# A minibinder against a bacterial Gfo/Idh/MocA-like oxidoreductase domain

The surface covered by this 63-residue minibinder comprised a helix, neighbouring strands and their connecting loops in a bacterial Gfo/Idh/MocA-like oxidoreductase N-terminal domain-containing protein. All structures and effects on binding described here were computed, not measured.

Target sequence: MAGTLNWGILGTGRIAGTFARGLAASRSGRLVAVGSRTGEGAERFGEAFGVPRRHASYDALLADDGVEAVYIATPHPAHAEWAIKAAEAGKHVLCEKPLTLNHAEAMVVV

Starting binder: SAEAIFDELREMKKGAASSKGPVNISFVEFVEFVKDREDGLELLAEFNDLASEIMLIRKAANQ

Modelled complex:
């Protein structure tokens, strides 16, 4: 029945690369875009992981209508800000902290 | 399966706490659990499949 979910990754650090590898091996998810604070970061990540769309800003990633879900891979201080912005842009959101002040909690709720 | 791995992570995270209470598992925590396993990439793929399937269900519910 269902097709695949088109993912964007917001951030280009080490954990973003690990997420990209998991997506590449998955059946239900596809990595279609990445956003970084810089064009150089986005291009480097995109070349490393074969990402077709590479955005030079986080806002540009969230404006990408082909992106359905976003993994928030930014440094911890920015997680809530970008999770809220992603949700406001109509994206499904996976982030490390679910907008609480508690310690890290999983965003994948079974 | 991904569910079995989440159950194991819940147990490790809680120690001897509630056996059925909801516990959120972050991607970073999952990665730490599987990083040294021979089947680590398969498990990462299962994590992504679970997340994607949940969101596909939510997308369908929103019509």
């Amino acid at each position: 029945m269902a097709g695949t979910l088109n993912w964007g990754i917001l951030g280009t650090g080490r954990i973003a690369g690990t997420f990209a590898r998991g997506l590449a091996a998955s059946r239900s998810g596809r990595l279609v875009a990445v956003g970084s604070r810089t064009g150089e970061g986005a291009e480097r990540f995109g070349e490393a992981f074969g990402v077709p769309r590479r955005h030079a800003s986080y806002d540009a990633l969230l404006a990408d209508d082909g992106v359905e879900a976003v993994y928030i891979a930014t440094p911890h201080p920015a997680h809530a800000e970008w999770a809220i912005k992603a949700a406001e842009a109509g994206k499904h959101v996976l982030c490390e902290k679910p907008l609480t002040l508690n310690h890290a909690e999983a965003m994948v709720v079974v | 399966s991904a569910e079995a791995i989440f159950d194991e992570l819940r147990e490790m995270k809680k120690g001897a706490a509630s056996s059925k209470g909801p516990v959120n598992i972050s991607f970073v925590e999952f990665v730490e659990f599987v990083k040294d396993r021979e089947d680590g990439l398969e498990l990462l793929a299962e994590f992504n499949d679970l997340a994607s399937e949940i969101m596909l269900i939510r997308k369908a519910a929103n019509q």

Initially, the binder's second helix lay against target Ile15, Thr18 and Phe19, while its third ran past Ala25 and Ser28 towards Leu5 and Trp7. The starting design served as the running best until another surpassed it.

## F27A/F47Y/A51N/R58K

Binder Phe27 packed against target Ile15, Thr18, Phe19 and Tyr71, and Ala51 against Trp7; Phe47 and Arg58 grazed target Leu94 and His92, respectively. Predicted affinity was far lower with these changes, and no reliable pose emerged. Removing the Phe27 ring plausibly left a cavity, although its effect was not isolated.

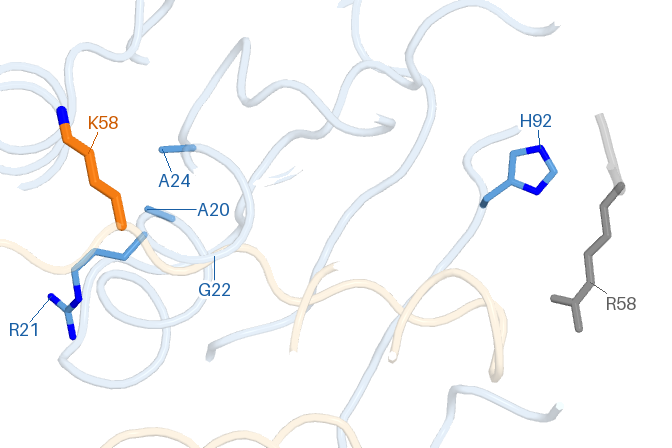
R58K overlaid on the earlier pose, with target Arg21 and His92 among the residues drawn; old side chains are gray, new ones orange and target residues blue. Each close-up shows one of several predicted models, with close polar atoms joined by dashes; the description keeps to bonds found in a majority of the models.

## N24Y

Asn24, in the binder's strand, rested on target Ala106. Tyrosine left predicted affinity about the same and was not retained. The ring reached target Pro98, Met107 and Val109, and binder Arg10 met Val110, but these contacts brought no evident benefit.

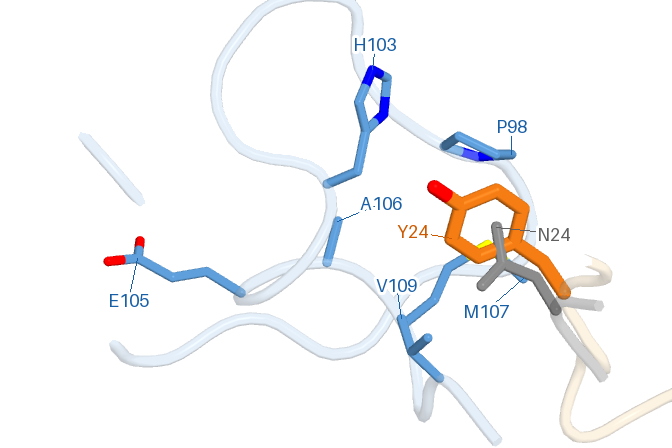
N24Y with target Pro98, Ala106, Met107 and Val109.

## L41Q/K59H

In the binder's third helix, Leu41 lay on target Arg21 and Ala25, and Lys59 formed a salt bridge with target Glu68. The variant was expected to be a weaker binder and could not be placed confidently. Glutamine is more polar than leucine, and histidine is shorter than lysine and mostly uncharged, so either could have been responsible.

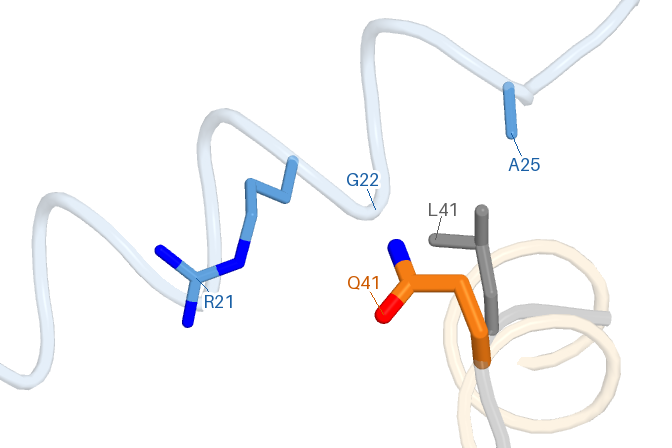
L41Q with target Arg21, Gly22 and Ala25.

## D49M/A51L

Binder Asp49 hydrogen-bonded to the backbone of target Arg27 and Ser28, while Ala51 sat against target Trp7. The modelled interface deteriorated sharply, leaving no dependable pose. Methionine is a poor substitute for a carboxylate as a hydrogen-bond acceptor, and leucine may have crowded the tryptophan.

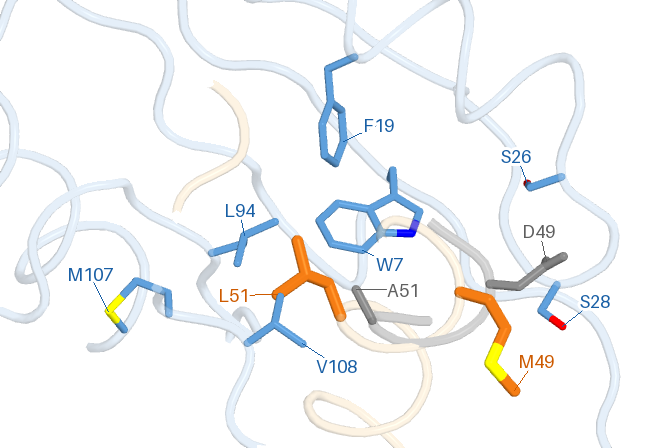
D49M/A51L overlaid on the earlier pose, with target Trp7, Ser26 and Ser28.

## V28M/N48I/D49N/S52Y

Binder Val28 touched target Ile15 and Glu96, and Asn48 touched Phe19, Gly22 and Leu23. Binder Asp49 held the target's Arg27–Ser28 loop, and Ser52 hydrogen-bonded to Trp7. Predicted affinity barely moved, and the starting design stayed.

Binder Met28 and Ile48 preserved their predecessors' contacts, Asn49 still bonded to the loop, and Tyr52 exchanged the Trp7 bond for one to the target's Gly3 backbone. New backbone bonds to target Val108 and Val110 perhaps offset losses that included the Glu68 salt bridge.

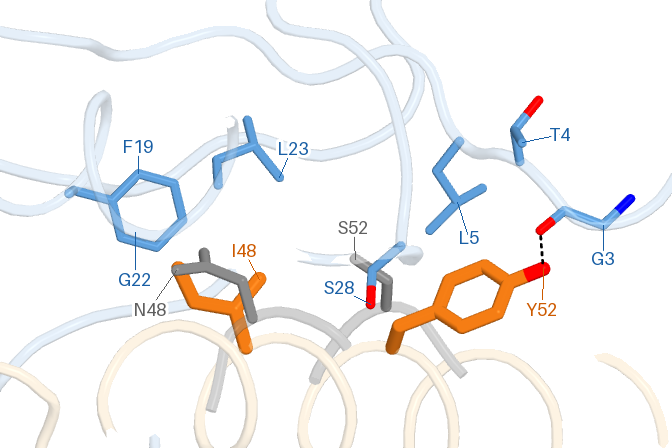
N48I and S52Y with target Gly3, Leu5, Phe19 and Leu23.

## L44N

Leu44, in the binder's third helix, packed against target Thr18. Asparagine gave a far lower predicted affinity and no trustworthy pose. This single change suggested that nonpolar packing mattered here, whether against the target or between the binder's own helices.

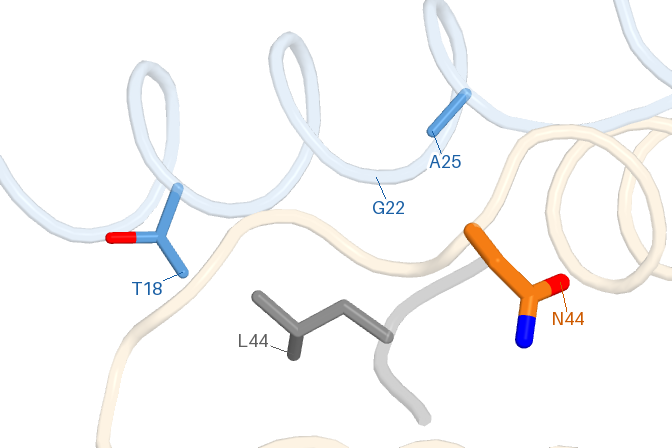
L44N overlaid on the earlier pose, with target Thr18, Gly22 and Ala25.

## V23I/I25W/F27Y/V31A

In the binder's strand, Val23 had no steady target contact and Ile25 only brushed Met107. In its second helix, Phe27 occupied the site around target Phe19, and Val31 touched Thr18. The modelled interface improved greatly, and this variant became the running best.

The pose shifted. Binder Ile23 packed on target Leu94 and formed backbone hydrogen bonds with Val93 and Cys95, while Trp25 paired with Cys95 and Lys97. Binder Tyr27 kept the aromatic contacts and added a backbone bond to target Glu96; Ala31 barely reached the target. The strand pairing probably explained the gain, though no single change could be credited.

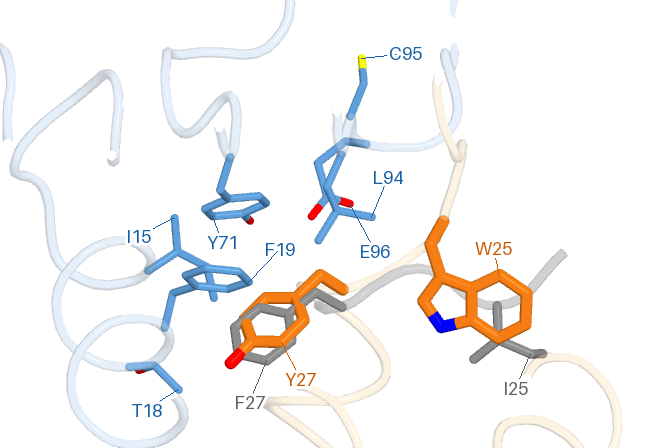
F27Y and I25W with target Phe19, Tyr71, Leu94 and Cys95.

## Y27F/R37S

Binder Tyr27 packed among target Ile15, Thr18, Phe19 and Tyr71, whereas Arg37, in a binder loop, made no steady target contact. This pair was expected to be a much weaker binder and was discarded. Binder Phe27 left the aromatic site for target Leu94, pairing its backbone with Cys95 and Lys97. The contacts did not explain why it moved.

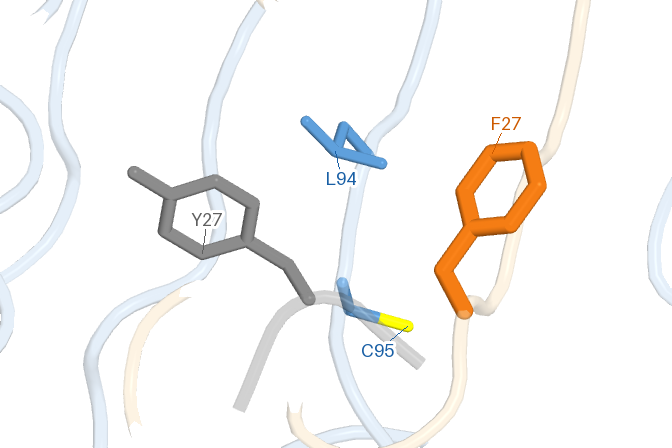
Y27F with target Leu94 and Cys95, the old binder overlaid on the new pose.

## W25F/A45V/F47M/S52F

Binder Trp25 paired with the target backbone, Ala45 touched target Ala25, Phe47 packed on Leu94, and Ser52 bonded to Trp7. Predicted affinity was much lower, with no convincing pose. Added bulk at binder positions 45 and 52 may have interfered, although tyrosine had been tolerated at 52.

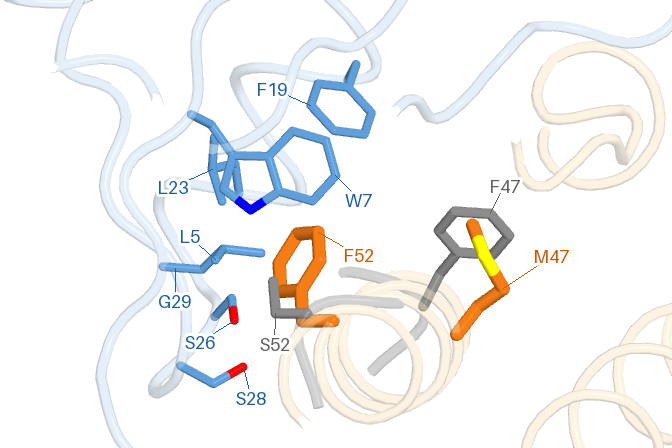
S52F and F47M with target Leu5, Trp7, Phe19 and Ser28.

## F6L/Y27F

Phe6, in the binder's first helix, no longer had a steady target contact, while Tyr27 filled the site beside target Phe19. Predicted affinity was higher, and both changes entered the running best.

Binder Phe27 kept the tyrosine's contacts and Leu6 remained off the interface; Glu53 gained packing on target Ser28, while Phe47 lost Leu94. These differences did not explain the gain. The hydroxyl was evidently dispensable, raising the possibility that R37S had caused the earlier setback.

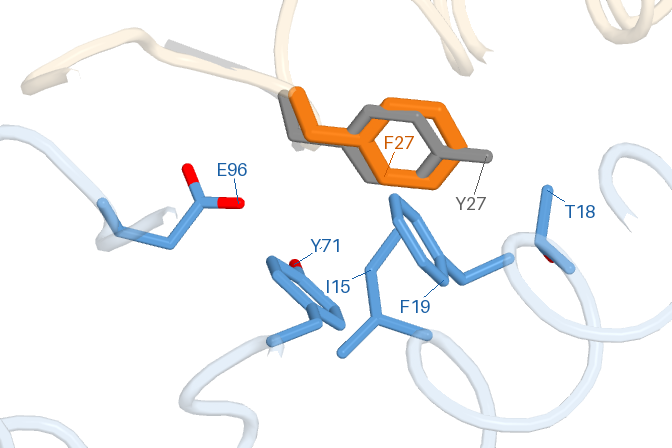
Y27F with target Ile15, Thr18, Phe19, Tyr71 and Glu96.

## D49F/A51H/I57V/R58K

Binder Asp49 bonded to the target loop and Ala51 faced Trp7; Ile57 had no steady contact, and Arg58 skimmed target His92. The modelled interface deteriorated severely and the pose became uncertain. As with D49M/A51L, the loss of a hydrogen-bond acceptor and added bulk beside Trp7 were plausible but inseparable causes.

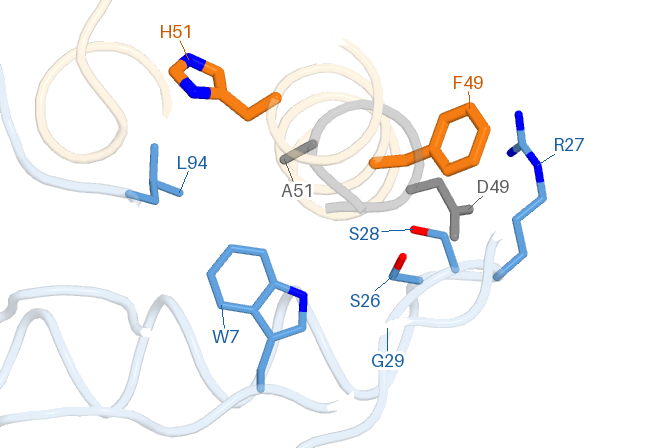
D49F and A51H with target Trp7, Arg27 and Ser28.

## L44Y/D49S/S52F/L56S

Along the binder's third helix, Leu44 touched target Thr18, Asp49 the Arg27–Ser28 loop, Ser52 Trp7, and Leu56 Thr4 and Leu5. A much weaker binder was predicted, without a settled pose. Tyrosine may have fitted poorly at binder position 44, and the new serines may have been too short to preserve contacts.

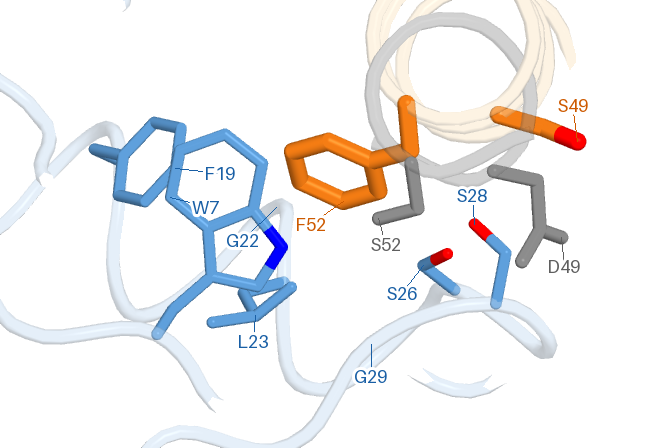
S52F and D49S with target Trp7, Ser26 and Ser28.

## W25I

Binder Trp25 formed backbone hydrogen bonds with target Cys95 and Lys97. Restoring isoleucine improved the modelled interface, giving a new running best.

Binder Ile25 kept the Cys95 pairing, lost that with Lys97 and added packing on target Leu94. Binder Glu8 gained a salt bridge with target Lys97, Phe47 regained Leu94, and Arg58 packed on His92, although Asn24 and Glu53 lost some packing. A β-branched side chain probably suited both the strand conformation and the neighbouring leucine.

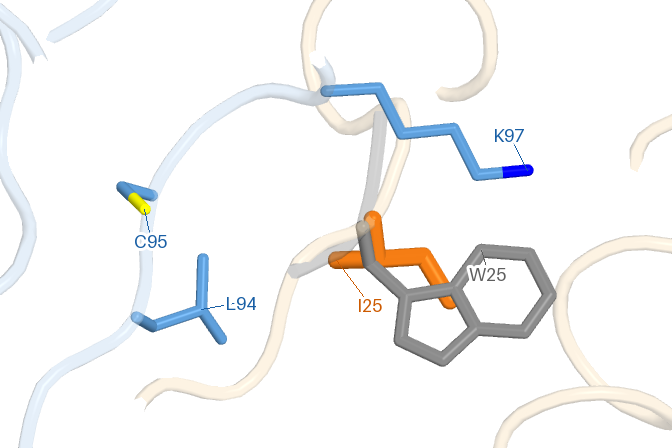
W25I with target Leu94, Cys95 and Lys97.

## A45D/N48L

Binder Ala45 rested on target Ala25, and Asn48 on Phe19, Gly22 and Leu23. Predicted affinity was far lower for this pair. Both replacements kept those contacts, but binder Phe47 lost target Leu94, and Asp49 lost its packing on Arg27 while gaining a bond to Ser26. Since isoleucine had been tolerated at binder position 48, placing a charge against target Ala25 was the likelier cause, though unproven.

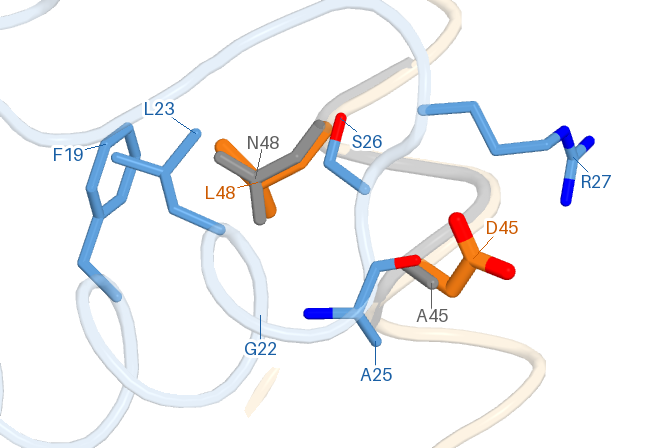
N48L and A45D with target Phe19, Gly22, Leu23 and Ala25.

## F47Y/E53A

Binder Phe47 packed on target Leu94, and Glu53 hydrogen-bonded to Ser28. The modelled interface deteriorated markedly. Binder Tyr47 only grazed target Phe19 and Leu94, Ala53 made no steady contact, and Ile25 lost both Leu94 and Cys95, despite new bonds from Asn24 and Ser26. The added hydroxyl may have disturbed the nonpolar packing beside the strand, but E53A could also have contributed.

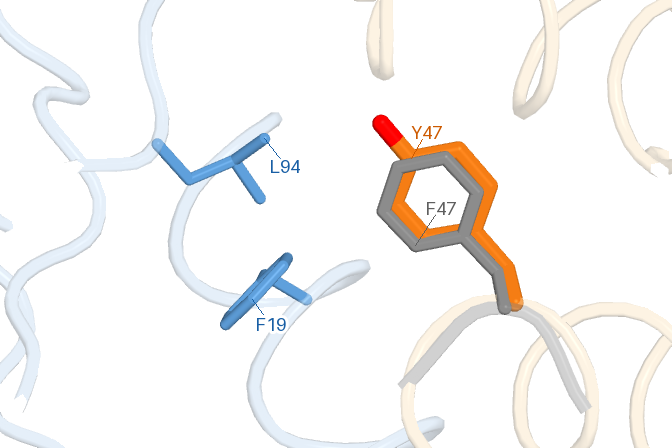
F47Y with target Phe19 and Leu94.

## I25P

Binder Ile25 packed on target Leu94 and paired with the Cys95 backbone. With proline, the design was expected to be a weaker binder. The Leu94 contact survived, but the backbone bond and the salt bridge from binder Glu8 to target Lys97 disappeared. Proline lacks an amide hydrogen and distorts strands, which probably accounted for the loss.

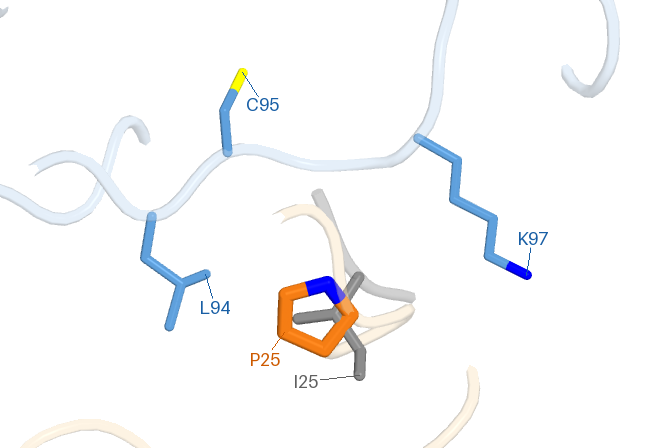
I25P with target Leu94, Cys95 and Lys97.

## The final design and the target's preferences

The best design overall came from the W25I trial, with a confidently modelled interface and a far higher predicted affinity than the start. Because binder positions 25 and 27 had reverted, its net changes were F6L/V23I/V31A.

Final binder: SAEAILDELREMKKGAASSKGPINISFVEFAEFVKDREDGLELLAEFNDLASEIMLIRKAANQ

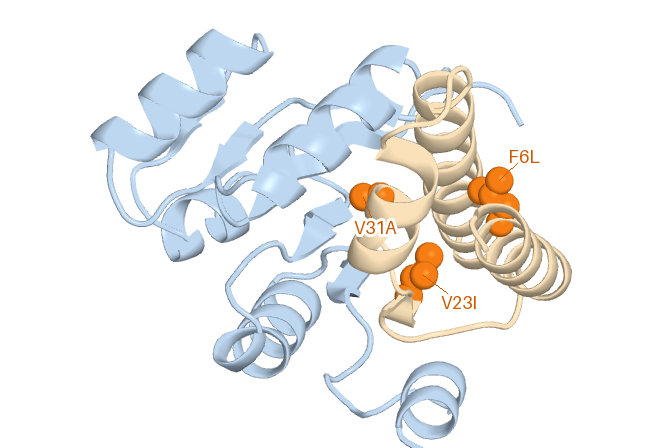
The final complex, with the target pale blue, the binder pale orange and side chains that differ from the start as orange spheres.

The predictions favored a binder strand paired with target Val93 and Cys95, with isoleucines at binder positions 23 and 25 covering Leu94. They also favored an aromatic ring at binder position 27 against target Ile15, Thr18, Phe19 and Tyr71.

Along the binder's third helix, the favored pattern was leucine at 41 and 44, phenylalanine at 47, alanine at 45 and 51, and aspartate or asparagine at 49 to bond with the target loop. Binder Met55 remained unchanged against target Leu5, Trp7 and Leu94, while Glu8 and Lys59 complemented target Lys97 and Glu68.

The clearest changes to avoid were asparagine at binder position 44 and proline at 25, each of which lowered predicted affinity alone. Alanine at 27, charge at 45, tyrosine at 47 and larger residues at 51 were also disfavored, but only in combination with other changes.